# Mutations in a nanobody designed against a scallop thioredoxin

Target, thioredoxin from Pectinidae: MKDVYNMEQFETILREAGNKLVVVDFKATWCGPCKAIGPVYKNMAENEEYKNVVFCTVDVDEAPEVAEEYEVEMMPAFMFFKNGKKIKEILGANKDKIKSFIEETM

Starting nanobody (VHH), numbered sequentially along the chain: QVQLQESGGGSVQPGGSLTLSCAASGYSIINYIVGWFRQAPGKENEGVAAIGGKRGLKTYADSVKGRFTISRDNAKDTVYLRMNSLKPEDTAIYYCASILSGDWWSGNPQYWGQGTQVTVSS

No experiments stand behind the structures or binding outcomes described here; all are computed predictions.

## Design 1: Q110->D

The Q110->D variant is predicted to bind the target less avidly than the starting design. This CDR3 position makes no lasting contact with the target as either glutamine or aspartate, so the contacts do not explain the result. Q110 stays.

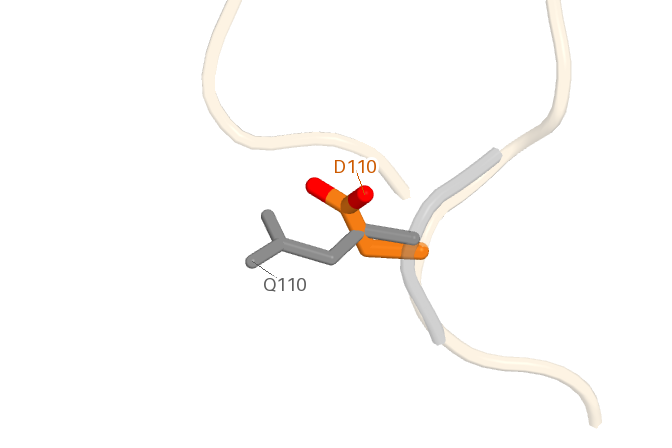
Close-up of Q110->D, with no target residue near enough to draw; throughout the close-ups, old side chains are gray, new ones orange and target residues blue. Each close-up shows one of several predicted models, with close polar atoms joined by dashes; the text goes by what most predictions agree on, which may be fewer bonds.

## Design 2: I33->F

Predicted binding verdict for I33->F: greatly worsened. I33, in CDR1, rests against target W30, the exposed tryptophan beside the active-site cysteines. With phenylalanine, the nanobody cannot be placed reliably on the target. The larger, rigid ring probably does not fit the space that isoleucine fills, and I33 is retained.

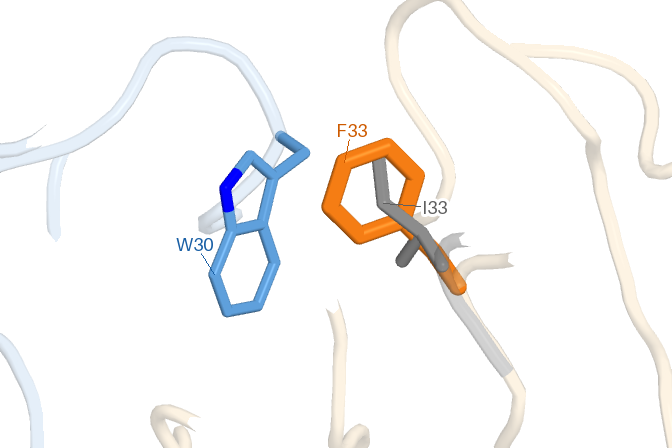
Close-up of I33->F with target W30.

## Design 3: L57->I and L100->K

For L57->I with L100->K, the model expects binding to rise. In CDR2, L57 contacts target V60 and M75; isoleucine keeps both and also reaches V72, E73 and M74. Its branching may suit this largely nonpolar patch. Position 100, in CDR3, has no persistent target contact before or after. The mutations are not separated, and both carry forward into what is now the best design so far.

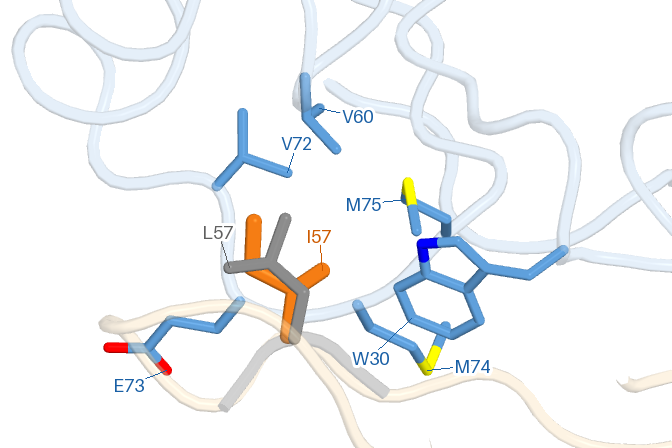
Close-up of L57->I with target W30, V60, V72, E73, M74 and M75.

## Design 4: K58->I

The K58->I variant is expected to bind less avidly than the best design so far. The backbone of this CDR2 residue hydrogen-bonds to the backbone of target E73 and M75 in both designs. Isoleucine adds contact with target M74, but this evidently is not enough; losing a positive charge near target E73 may contribute. The mutation is dropped.

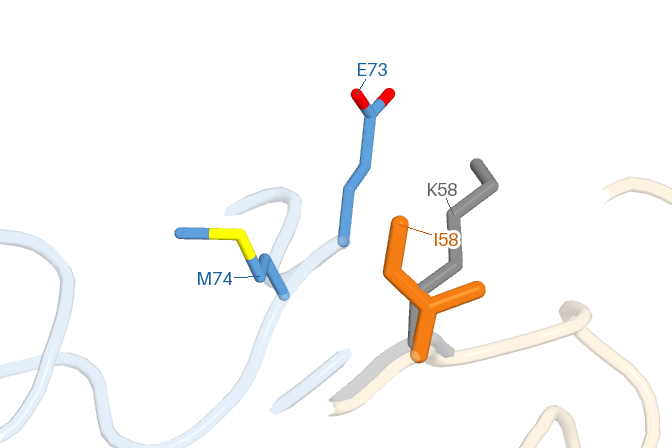
Close-up of K58->I with target E73 and M74.

## Design 5: R55->F and T59->S

Predicted binding verdict for R55->F with T59->S, both in CDR2: much worsened. R55 lies against target E68 and E71 and hydrogen-bonds to the V72 backbone, whereas phenylalanine keeps only the E68 contact. Serine retains T59's contact with target C31 but loses W30 and the hydrogen bond to the M75 backbone. Although binder W105 gains contact with target C31, either set of losses could explain the decline. Neither mutation is kept.

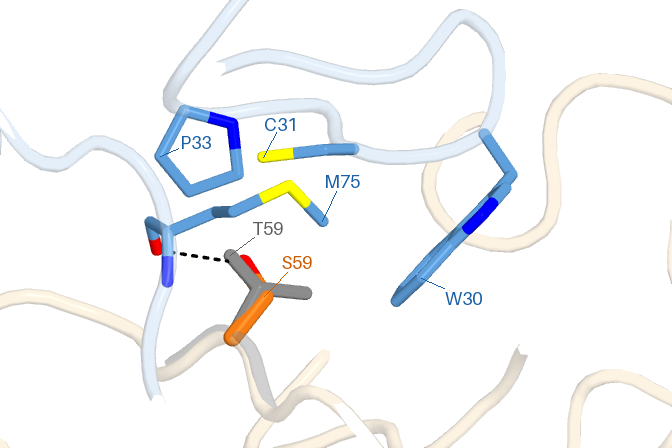
Close-up of T59->S with target W30, C31, P33 and M75.

## Design 6: G52->E and R55->S

For G52->E with R55->S, the model expects binding to fall sharply. G52, in CDR2, only grazes target W30, while R55 engages target E68, E71 and V72. The variant has no dependable modelled placement. Adding a negative charge and removing a positive one may be unfavorable near this acidic surface, though their effects cannot be separated. Both are discarded.

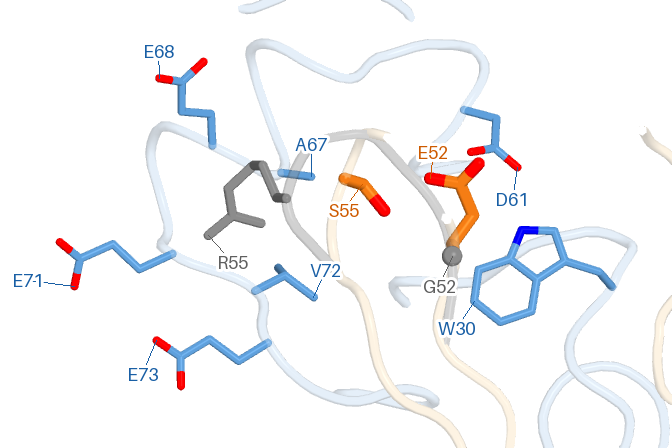
Close-up of R55->S and G52->E laid onto the earlier design's pose, with target W30, D61, A67, E68, E71, V72 and E73.

## Design 7: G56->N

The G56->N variant is predicted to bind less avidly than the best design so far. Both residues merely brush target E73, but neighboring binder R55 loses its hydrogen bond to the target V72 backbone. Glycine may allow a CDR2 turn that is harder to form with a side chain. G56 stays.

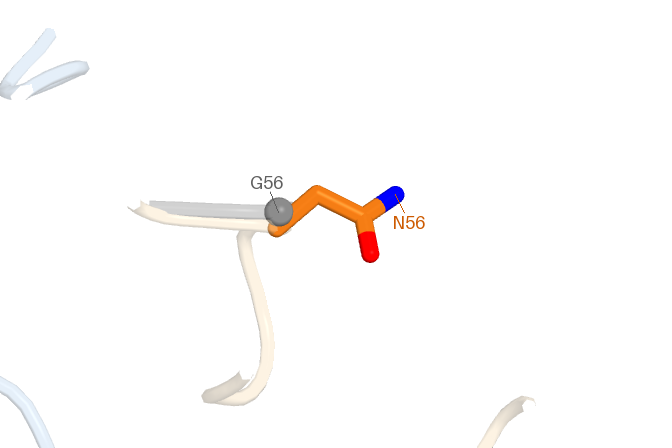
Close-up of G56->N, with no target residue near enough to draw.

## Design 8: K58->R and G102->S

Predicted binding verdict for K58->R with G102->S: worsened. Arginine preserves the positive charge and the backbone hydrogen bonds to target E73 and M75, adding no new contact. In CDR3, serine loses G102's faint contact with target T29 and W30. These small differences do not clearly explain the outcome, and neither mutation is adopted.

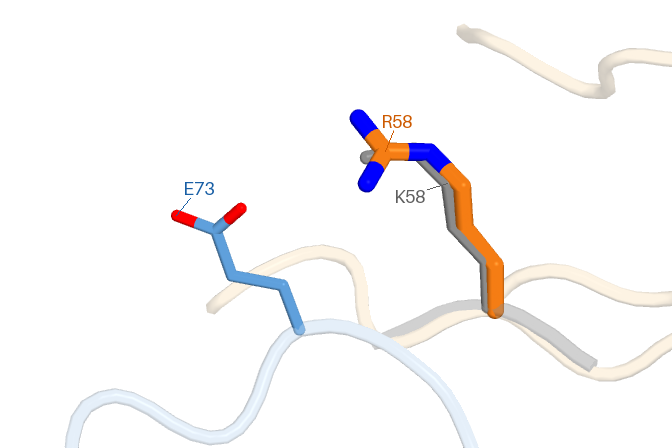
Close-up of K58->R with target E73.

## Design 9: K58->Y

For K58->Y, the model expects binding to rise. Tyrosine keeps the backbone hydrogen bonds and also lies against target E73 and M74, while binder framework residue K65 loses contact with target G92. A broad ring plausibly covers both target side chains, where isoleucine reaches only M74, so a positive charge appears dispensable here. This becomes the best design so far.

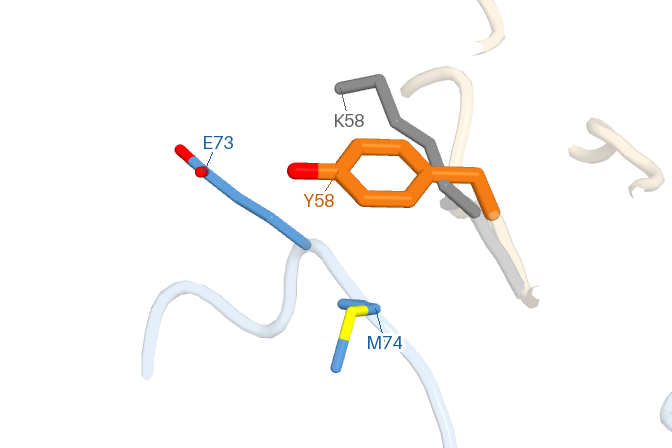
Close-up of K58->Y with target E73 and M74.

## Design 10: G52->W and Y58->E

The G52->W, Y58->E variant is expected to bind far less avidly than the best design so far. No reliable arrangement of the complex emerges. Tryptophan may be too bulky where glycine just reaches target W30, and glutamate replaces the ring covering target E73 and M74 with a charge that could repel E73. Either could be responsible, and both are set aside.

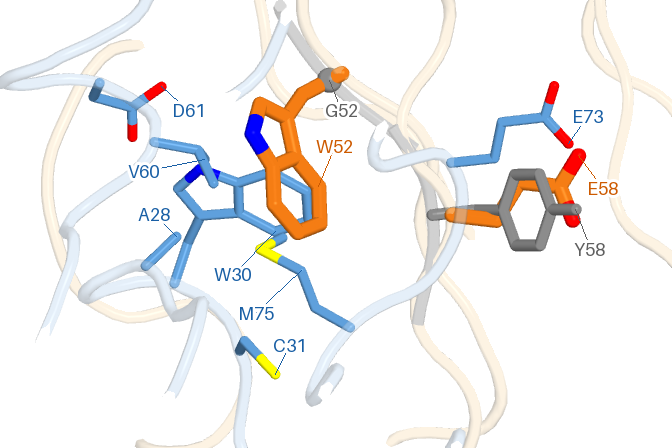
Close-up of Y58->E and G52->W laid onto the earlier design's pose, with target A28, W30, C31, V60, D61, E73 and M75.

## Design 11: G56->T and Y58->R

Predicted binding verdict for G56->T with Y58->R: greatly worsened. Arginine keeps the backbone hydrogen bonds but gives up tyrosine's packing against target E73 and M74. Threonine, like glycine, only skims target E73. Binder R55 loses its target E68 contact and V72 hydrogen bond, while binder K65 regains target G92. Lost ring contacts and a strained turn may both contribute; neither mutation is kept.

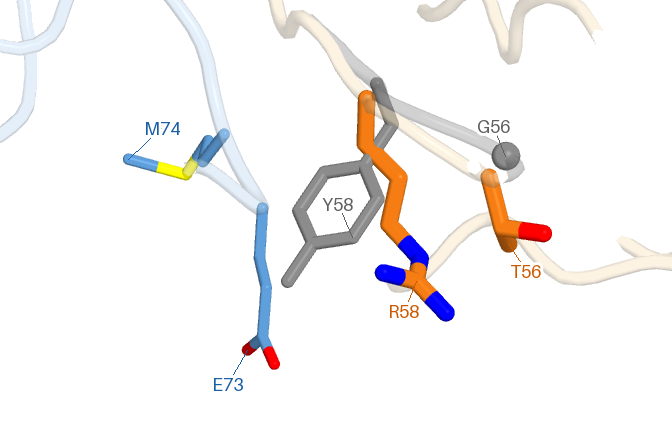
Close-up of Y58->R and G56->T with target E73 and M74.

## Design 12: I57->F and G102->N

For I57->F with G102->N, the model expects binding to fall steeply. Phenylalanine keeps target V60, V72 and M75, loses E73, and adds W30 and A67. Asparagine grazes target W30 but no longer T29. Binder R55 trades its hydrogen bond to target V72 for a salt bridge with E68, and binder K65 and D103 gain packing against target G92 and K35, respectively. The added contacts leave the decline unexplained, although the ring may crowd the patch. Both mutations are dropped.

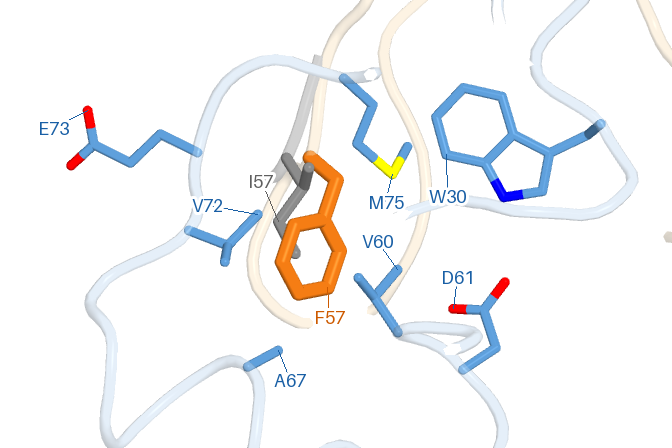
Close-up of I57->F with target W30, V60, D61, A67, V72, E73 and M75.

## Design 13: V34->T and G52->H

The V34->T, G52->H variant is predicted to bind more avidly than the best design so far. Histidine turns glycine's marginal contact with target W30 into close packing, perhaps because its small ring fits beside the indole. Binder R55 leaves target E68 and V72 to form a salt bridge with D61. Position 34, in CDR1, has no sustained target contact either way, but an indirect role cannot be excluded. Both mutations carry forward.

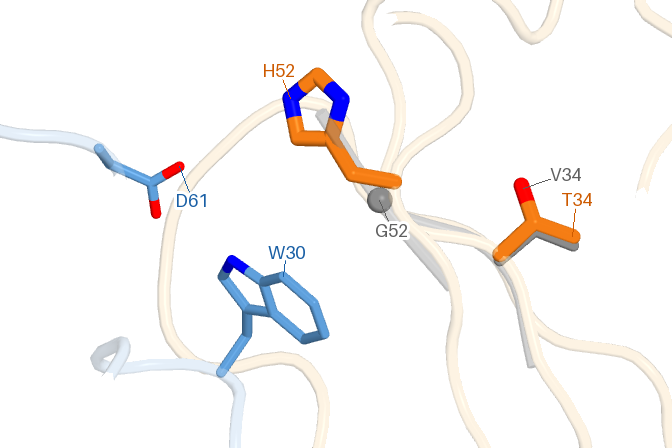
Close-up of G52->H and V34->T with target W30 and D61.

## Design 14: I33->Y and G56->H

Predicted binding verdict for I33->Y with G56->H: much worsened. Tyrosine keeps target W30 and adds contact and a hydrogen bond with D61, while H56 only brushes target V72 and E73. Binder R55 gains a hydrogen bond to the target V60 backbone, but binder H52 loses target W30 and binder I57 loses target V72. Extra bulk at either mutated position may displace these neighbors. Neither mutation is retained.

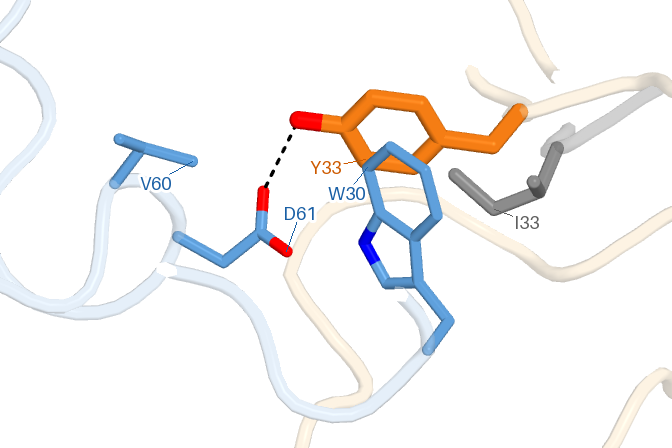
Close-up of I33->Y with target W30, V60 and D61.

## Design 15: I57->N

For I57->N, the model expects binding to hold. Asparagine gives up isoleucine's packing against target V60 and V72, keeps M75, gains W30 and hydrogen-bonds to the V72 backbone. The new interactions may offset the lost nonpolar ones, suggesting that this position tolerates a compact polar residue. With no clear gain, I57 stays.

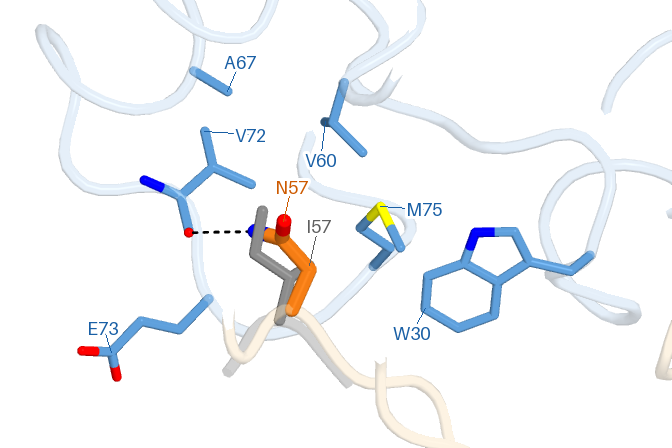
Close-up of I57->N with target W30, V60, A67, V72, E73 and M75.

## Design 16: Y58->M

The Y58->M variant is expected to bind less avidly than the best design so far. The backbone hydrogen bonds to target E73 and M75 persist, but the packing against E73 and M74 disappears. A flexible nonpolar chain apparently cannot replace the flat ring, and Y58 stays.

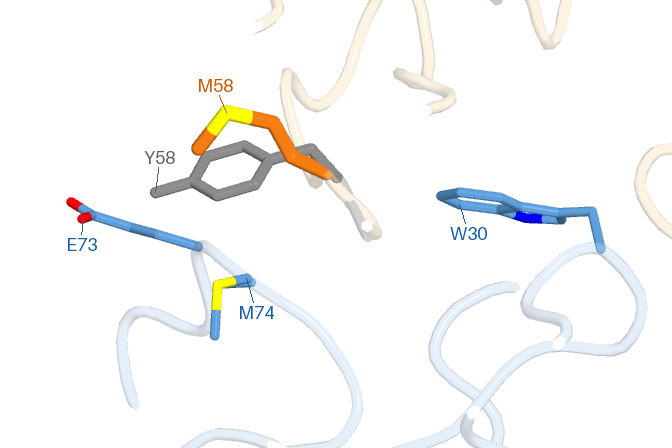
Close-up of Y58->M with target W30, E73 and M74.

## The final design

The best design overall is design 13, which carries V34->T, G52->H, L57->I, K58->Y and L100->K. It is predicted to bind far better than the starting nanobody, and its interface is modelled with confidence.

Final sequence: QVQLQESGGGSVQPGGSLTLSCAASGYSIINYITGWFRQAPGKENEGVAAIHGKRGIYTYADSVKGRFTISRDNAKDTVYLRMNSLKPEDTAIYYCASIKSGDWWSGNPQYWGQGTQVTVSS

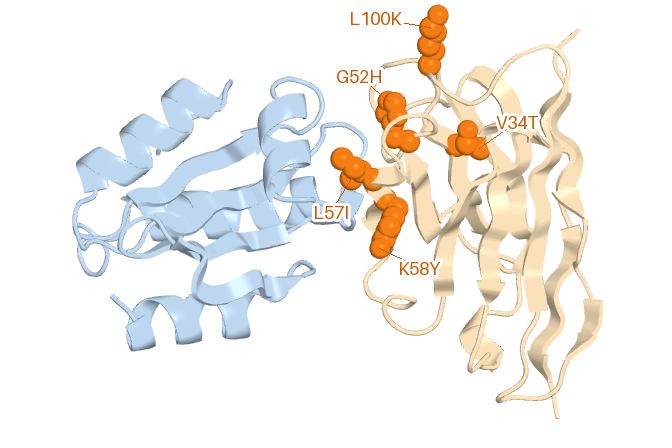
The whole final complex, with the target pale blue, the binder pale orange and the side chains that differ from the start as orange spheres.

## What this target wants from a binder

The predictions favor an interface centered on target W30 and the loop from V72 to M75. Binder I33, A50, H52 and T59 surround W30, with T59 also bonding to the target M75 backbone. Binder position 58 pairs backbone to backbone with target E73 and M75, and does best with tyrosine covering E73 and M74. Position 57 suits a compact side chain, either isoleucine or asparagine.

At the margins, binder R55 and D103 form salt bridges with target D61 and K35, respectively. Binder W105 covers target G32 and P33, and framework Y60 and K65 meet target M74. Of these, only R55 is varied, and never alone.

The predictions disfavor aromatic rings at binder position 33, replacement of G56, and the non-aromatic substitutes tried at 58. Glutamate or tryptophan at 52, phenylalanine at 57, and replacements of R55, T59 or G102 also fare poorly, though only in paired mutations. Additional contacts alone do not ensure better predicted binding, particularly when they cost neighboring residues their own.